The target is a DUF1795 domain-containing protein from Pseudomonadota.

Target sequence: MRYHFQEGHIEAPDHVTDRTVHLLAPTPGTGEMTVAISKDLLEAGETPPEFLQRQLGDLSRQVAKFSRGEVQPATLGAPEQKIGGSKFTVSYKQQGRMVHHVQSLFLLPDGRTVLNLTFSLPVPFTEEHLRQVDGVLASFVLRQ

Starting binder sequence: SKTVVALLLYIIRQQVQRMLSRGGDSASPAELAEAARQYRALEVEGGDEDDEEGNAYVDELFAIARRVEERRRRQ

In silico complex, binder last:
């Protein structure tokens, strides 16, 4: 099957699942957040709230000291092309240290693809960090 | 860095959750085993190879993959 990516396309095997994660890792010592971009598909008839509950249902049992903030509304893209979604904070213990994420989820206009943008810091997110997250989300432009 | 590794492990757990939530009959043993191998490789890279919870998770994924494969061979 023809598989498209940023630089072009290839003829990939016919029966594969695209598990791409775009990882933007900060230069060490800068204090920048790590950004991961990934995609999911809704199940037939599944709503975005149902998807979120399915995604989060088992994570709390898998890691130590798991804590999740309230799910809040979020916006992807500029006001003229905004896509509504959700975001929440997550923290948990990994090998003796606390890890902090902001995870955001957006149903794309195809009505099936869920776009995830997940931000990570080794420290809790401050109000300034959360404004930076919102700025990254607002910068989104859908490509055709 | 350990923050990058932790984020990737978190993402893999979510990907596996989606594989399993599609129903056990449709789970691919090859996809599950590959996810387990990726998880273990990232644990080693991040210095987390002694994490009992992570090791148990990887073992569970391989066990699920084996059970699905055995079921298919009986048919």
């Amino acid at each position: 099957m023809r598989y498209h990516f940023q630089e072009g396309h290839i003829e990939a095997p016919d029966h594969v699942t695209d598990r791409t994660v775009h990882l933007l890792a900060p230069t060490p010592g800068t204090g920048e957040m790590t950004v991961a971009i990934s995609k999911d598909l809704l199940e037939a008839g599944e709503t975005p709230p149902e998807f979120l509950q399915r995604q989060l249902g088992d994570l709390s049992r898998q890691v130590a000291k798991f804590s999740r903030g309230e799910v809040q509304p979020a916006t992807l893209g500029a006001p003229e092309q905004k896509i509504g979604g959700s975001k929440f904070t997550v923290s948990y213990k990994q090998q003796g240290r606390m890890v902090h994420h902001v995870q955001s989820l957006f149903l794309l206009p195809d009505g099936r693809t869920v776009l995830n943008l997940t931000f990570s810091l080794p420290v809790p997110f401050t109000e300034e960090h959360l404004r930076q997250v919102d700025g990254v989300l607002a910068s989104f432009v859908l490509r055709q | 860095s350990k923050t990058v590794v932790a984020l990737l492990l978190y993402i893999i757990r979510q990907q596996v959750q989606r594989m399993l939530s599609r129903g056990g009959d449709s789970a691919s043993p090859a996809e599950l085993a590959e996810a387990a191998r990726q998880y273990r490789a990232l644990e080693v890279e991040g210095g987390d190879e002694d994490d009992e919870e992570g090791n148990a998770y990887v073992d569970e994924l391989f066990a699920i993959a084996r059970r699905v494969e055995e079921r298919r061979r009986r048919q």

All structures and outcomes here are computed predictions, untested by experiment.

Problem 1. Is a binder carrying Lys2→Gln, Thr3→Tyr and Tyr10→Thr predicted to bind more tightly than the starting sequence?

Solution. No; predicted binding is weaker, so the start remains the parent sequence, on which the next round builds. In the binder's first helix, Lys2 lies against target Arg97, Thr3 against target Ser120 and Leu121, and Tyr10 among target Leu59, Val90, Tyr92 and His101, hydrogen-bonding to Gln103. The variant cannot be placed reliably. Losing the aromatic ring is a plausible cause, though no replacement is tested alone.

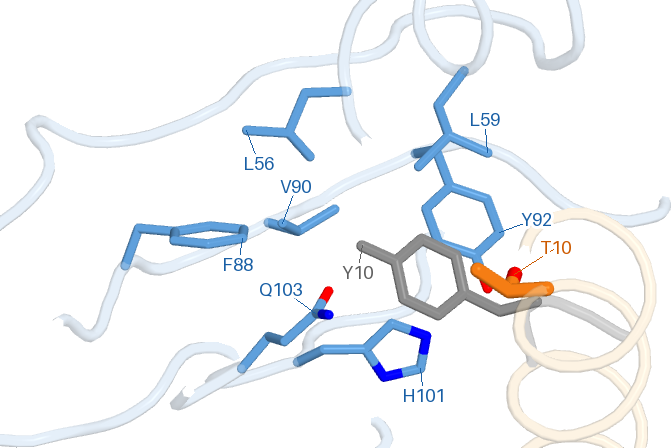
Tyr10→Thr overlaid on the parent's pose, with the old side chain gray, the new one orange, and target residues including Leu59, Tyr92 and Gln103 blue. Here and below, any dashes link polar atoms that lie close in one sampled model; the description keeps to bonds found in a majority of the models.

Problem 2. Does Glu53→Met cost the binder any predicted binding?

Solution. Yes, modelled binding drops, and the parent sequence stays. Binder Glu53, in the third helix, only grazes target Val63 and Ala64, yet with methionine the binder's placement becomes uncertain. These contacts do not explain the loss.

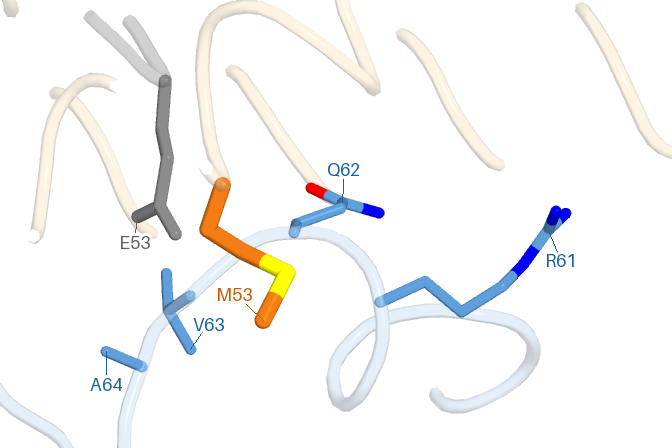
Glu53→Met beside target Arg61, Gln62, Val63 and Ala64.

Problem 3. Is predicted binding diminished in the Gln14→Leu variant?

Solution. No, it is about the same, and the replacement is not kept. Binder Gln14 rests on target Leu59 and hydrogen-bonds to target Gln103. Leucine retains only the packing, where its nonpolar surface may offset the missing bond.

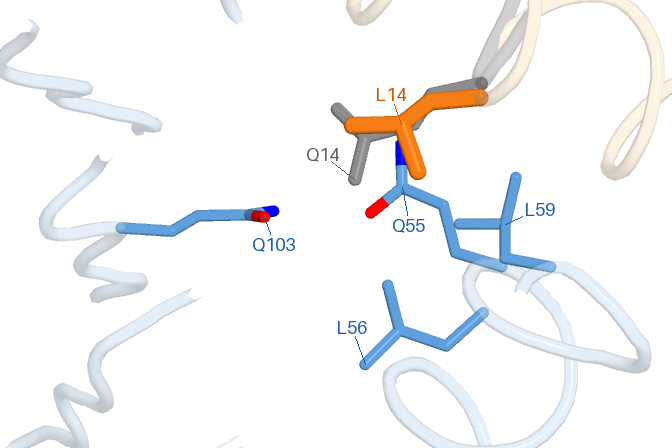
Gln14→Leu with target Gln55, Leu56, Leu59 and Gln103.

Problem 4. Do Leu7→Ala and Asp48→Gln together help or harm predicted binding?

Solution. Neither, really, so the parent sequence stands. Binder Leu7 fits against target Thr34, Ala36, His101, Thr118 and Ser120, a surface alanine hardly reaches. In a binder loop, Gln48 keeps aspartate's contact with target Gln95 and adds a hydrogen bond to target Gln94. The changes may cancel, or each may matter little.

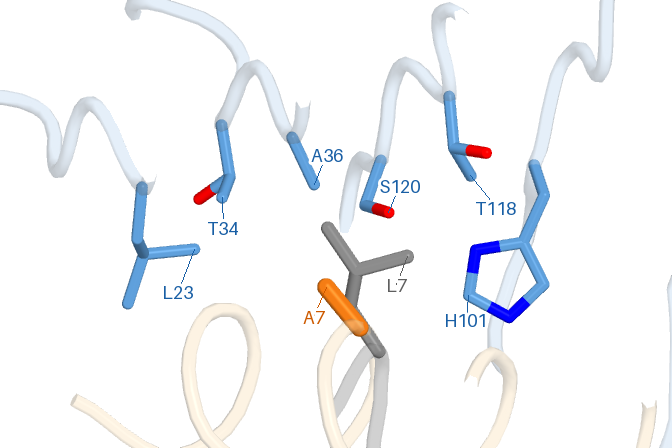
Leu7→Ala among target Thr34, Ala36, His101, Thr118 and Ser120.

Problem 5. If we make Arg13→Asp, do we lose predicted affinity?

Solution. Yes, computed affinity falls, and arginine stays. Binder Arg13 lies along target Gln62 and Val63 and hydrogen-bonds to Gln62, whereas the variant has no dependable placement. Aspartate is probably too short to make those contacts, and it also reverses the charge.

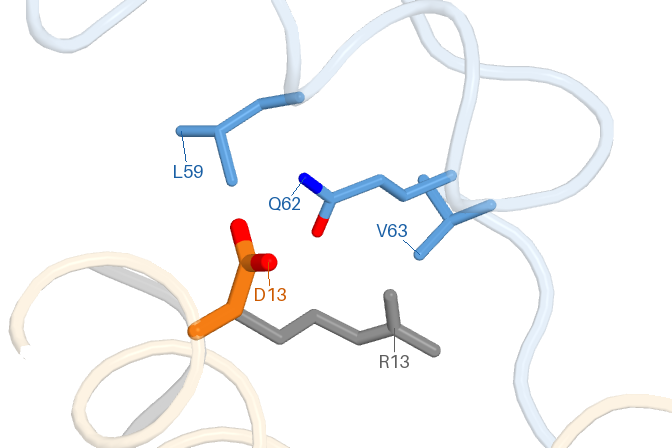
Arg13→Asp overlaid on the parent's pose, with target Leu59, Gln62 and Val63.

Problem 6. Is the variant with Leu8→Asp and Ile11→Thr expected to bind more tightly than the parent sequence?

Solution. No; expected binding is weaker, and both are discarded. Binder Leu8 and Ile11 cover the target's strand residues Leu23 and Val21, respectively. The variant's position is unresolved. Polar side chains likely suit this hydrophobic patch poorly, since burying them sacrifices hydrogen bonds to water.

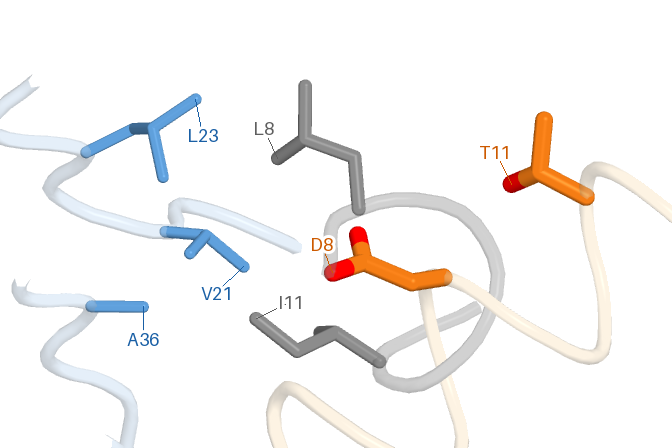
Leu8→Asp and Ile11→Thr with target Val21, Leu23 and Ala36.

Problem 7. Do Leu9→Gln, Gln17→Ser and Ser28→Asp cost us anything in predicted binding?

Solution. No, the predicted gain is large, and this becomes the parent sequence. Binder Gln9 hydrogen-bonds to target Gln94, which leucine only brushes. Binder Ser17 trades glutamine's bond to target Asp58 for bonds to the target backbone at Arg54, Gln55 and Gly57. Binder position 28 makes no lasting contact either way. The new hydrogen bonds plausibly help, but the credit cannot be divided.

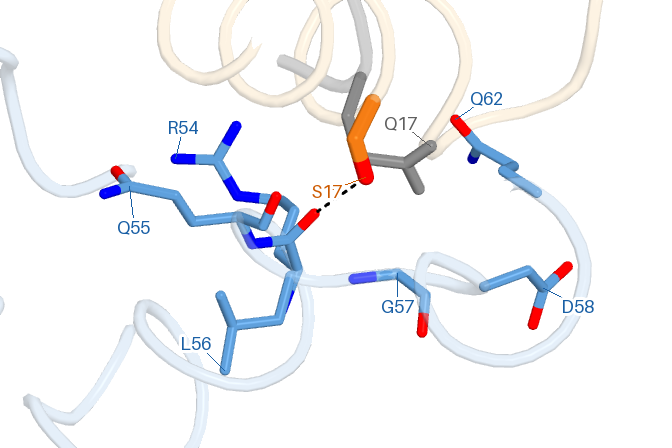
Gln17→Ser with target Arg54, Gln55, Gly57 and Asp58.

Problem 8. Is modelled binding diminished by Leu7→Ala, Asp48→Gln and Asp51→Ser?

Solution. No, it is essentially undiminished, though none is carried forward. Binder Ala7 again gives up most of leucine's packing, while binder Gln48 and Ser51 touch target Gln95, as the aspartates do. Position 7 seems more tolerant than its contacts suggest, at least alongside Gln48.

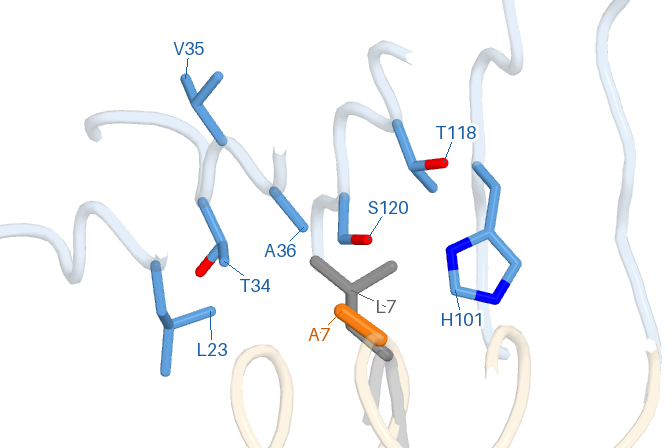
Leu7→Ala facing target Thr34, Ala36, His101 and Ser120.

Problem 9. Do Ser17→Leu and Arg18→Asn help or harm predicted binding?

Solution. They harm it and are dropped. Binder Leu17 leans on target Asp58 and Leu59 without serine's bonds to the backbone. Binder Asn18 hydrogen-bonds to target Asp40, Arg54 and Gln55, but lacks arginine's salt bridge to Asp40 and its packing against target Phe51. Either loss could be responsible.

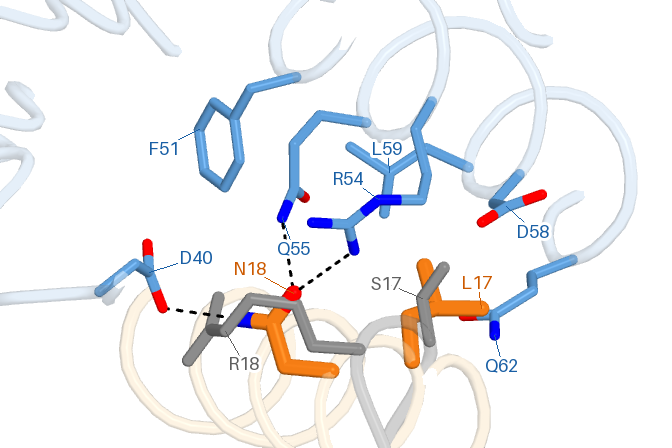
Ser17→Leu and Arg18→Asn with target Asp40, Phe51, Arg54 and Asp58.

Problem 10. If we make Glu31→Trp, do we lose computed affinity?

Solution. Yes, it falls, so glutamate remains. From the binder's second helix, Glu31 hydrogen-bonds to target Thr17 and forms a salt bridge with target Arg19. Tryptophan merely rests against Arg19, and some bonds from binder Gln14 and Ser17 also disappear. This site appears to prefer a complementary charge to bulk.

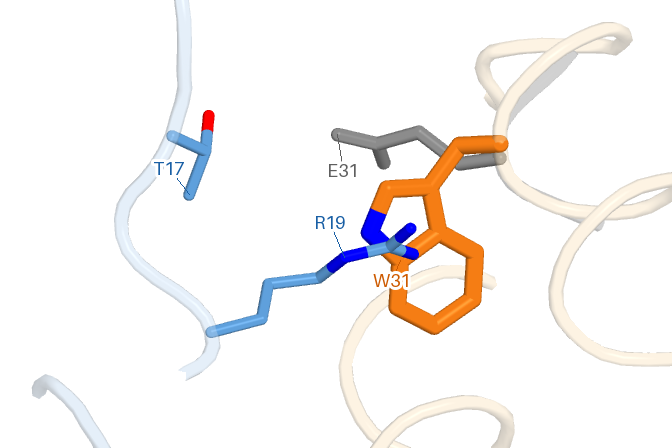
Glu31→Trp beside target Thr17 and Arg19.

Problem 11. Is the Gln15→Arg variant predicted to bind more tightly than the parent sequence?

Solution. Yes, predicted binding is tighter, and it becomes the parent sequence. Binder Gln15 scarcely reaches target Arg19, whereas Arg15 lies against it. Both arginines are positive, but their flat guanidinium groups can stack, so the added contact may outweigh the repulsion.

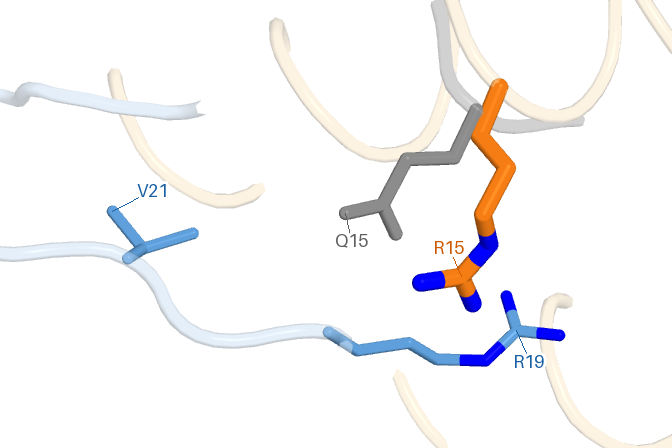
Gln15→Arg beside target Arg19 and Val21.

Problem 12. Does Ser17→Glu cost us any modelled binding?

Solution. Yes, a great deal, and serine stays. Binder Glu17 gains a hydrogen bond to target Gln62, but forfeits serine's bonds to the target backbone and brings negative charge near target Asp58. This lone replacement suggests that a small hydrogen-bond donor fits here much better than a long acid.

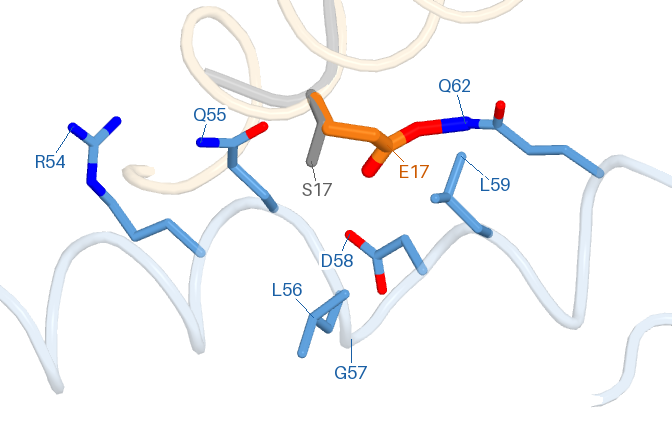
Ser17→Glu with target Arg54, Gly57, Asp58 and Gln62.

Problem 13. Is predicted binding diminished in the variant with Val4→Ala and Tyr39→Trp?

Solution. No, it holds about level, and the parent sequence is unchanged. Binder Ala4 still touches target Leu23, as valine does. In the binder's second helix, Trp39 settles against target Gln94, which tyrosine only skims. That extra contact brings no clear net benefit in this pairing.

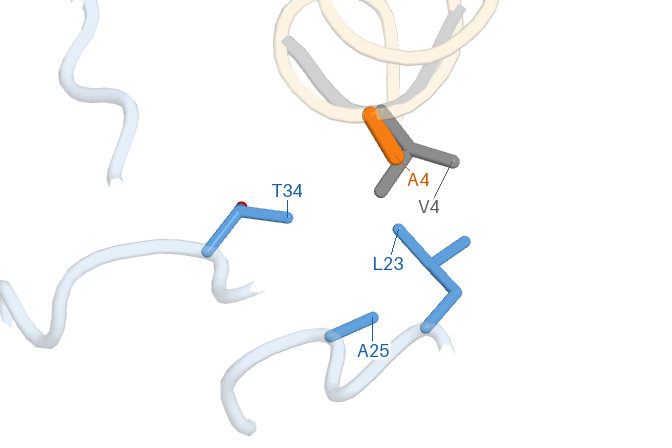
Val4→Ala with target Leu23, Ala25 and Thr34.

Problem 14. Do Thr3→Trp, Leu8→Phe and Arg18→Ser help or harm predicted binding?

Solution. They harm it severely, and none is kept. Binder Trp3 meets target Pro122 instead of Ser120 and Leu121, while binder Phe8 touches target Val21 as well as Leu23. Binder Ser18 bonds to target Arg54 but loses arginine's hold on target Asp40 and Phe51. Binder Leu7 and Tyr10 also lose some packing, so added bulk may unseat the helix, compounding the missing salt bridge.

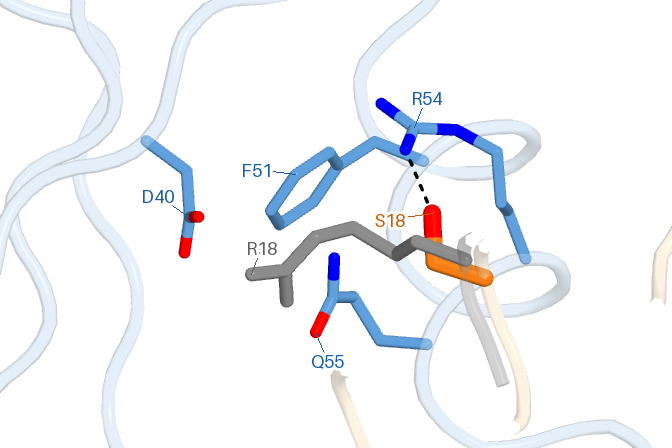
Arg18→Ser with target Asp40, Phe51, Arg54 and Gln55.

Problem 15. If we make Lys2→Glu, Arg15→Leu and Asp51→Glu, do we lose predicted affinity?

Solution. Yes, it falls sharply, and the parent sequence stands. Binder Lys2, Arg15 and Asp51 contact target Arg97, Arg19 and Gln95, respectively. Removing like-charge pairs looks attractive, but the variant yields no trustworthy arrangement on the target, leaving the cause unclear.

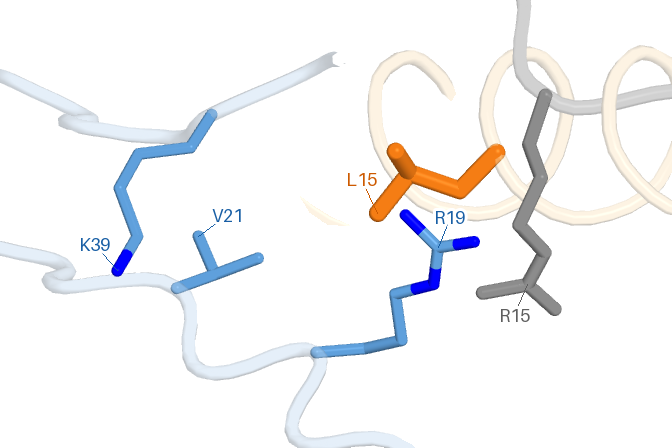
Arg15→Leu with target Arg19, Val21 and Lys39.

Problem 16. Are Arg15→Gln, Ser17→Arg and Ser21→Ile together expected to tighten binding?

Solution. No; expected binding is far weaker, and all are discarded. Binder Gln15 nearly loses touch with target Arg19, reversing round 11. Binder Arg17 lies on target Gly57 without serine's bonds to the backbone, while binder Ile21 keeps the contact with target Arg54. Earlier rounds point to positions 15 and 17 as the likelier causes.

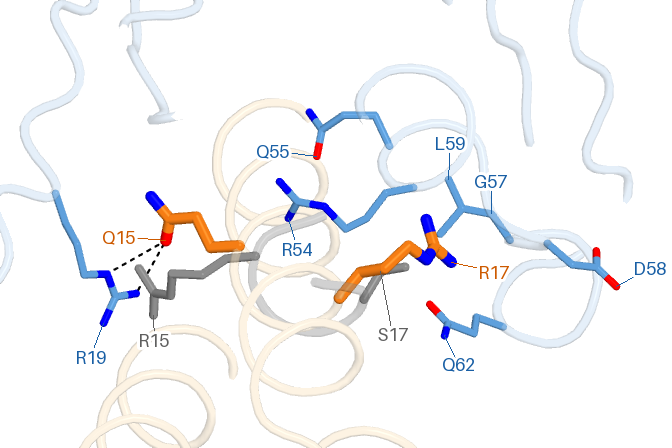
Ser17→Arg and Arg15→Gln with target Arg19, Arg54, Gly57 and Asp58.

Problem 17. Do Tyr39→Trp and Glu43→Leu cost us anything in predicted binding?

Solution. No, predicted binding improves, and both are kept. Binder Trp39 again meets target Gln94 more fully than tyrosine, and binder Leu43 reaches target Gln95, whereas glutamate has no stable contact. Binder Gln9 and Arg13 gain hydrogen bonds to target Gln95 and Gln94, respectively. Round 13 hints that leucine or the combination matters, but neither replacement is tested alone.

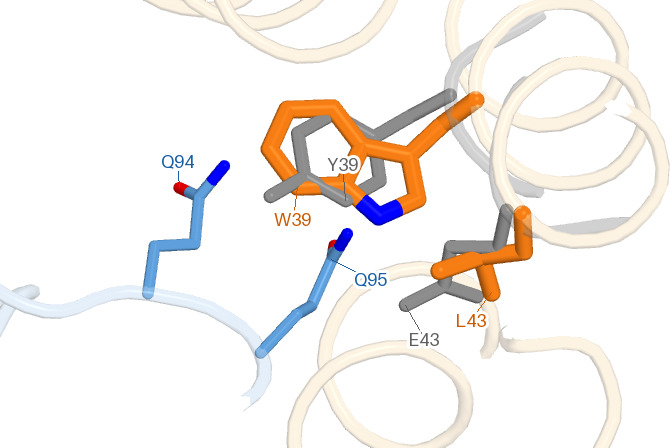
Tyr39→Trp and Glu43→Leu beside target Gln94 and Gln95.

The best design overall comes from round 17 and is predicted to bind far better than the start, with a confidently modelled interface. It carries Leu9→Gln, Gln15→Arg, Gln17→Ser, Ser28→Asp, Tyr39→Trp and Glu43→Leu.

Final binder sequence: SKTVVALLQYIIRQRVSRMLSRGGDSADPAELAEAARQWRALLVEGGDEDDEEGNAYVDELFAIARRVEERRRRQ

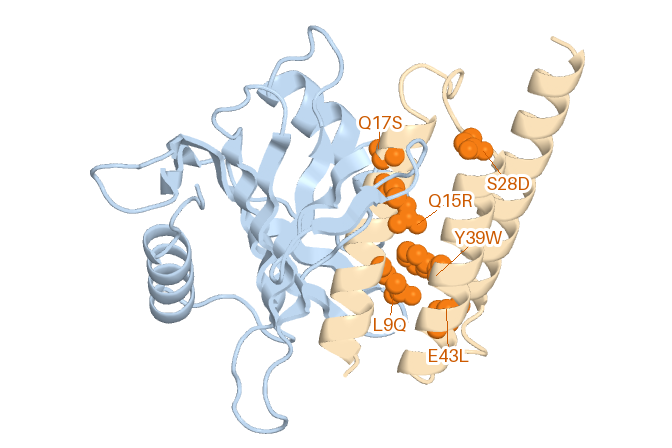
The final complex, with the target pale blue, the binder pale orange and side chains that differ from the start as orange spheres.

The predictions favor a binder whose first helix carries most of the interface. Its Tyr10 sets an aromatic ring among target Leu59, Tyr92 and His101, while its hydrophobic Leu8 and Ile11 cover target Leu23 and Val21. They favor a small hydrogen-bond donor at binder position 17, facing the target backbone, and arginines at binder positions 13, 15 and 18, reaching target Gln62, Arg19 and Asp40. Around that core, they favor an acid at binder position 31 for target Arg19, and binder Gln9, Trp39 and Leu43 against target Gln94 and Gln95. Several of these preferences rest on grouped replacements.

Binder positions 4, 7 and 14 tolerate the replacements tried. The predictions disfavor larger side chains at binder position 17, short ones at 10, 13 and 18, polar ones at 8 and 11, and trading the acids at 31 and 53 for hydrophobic residues.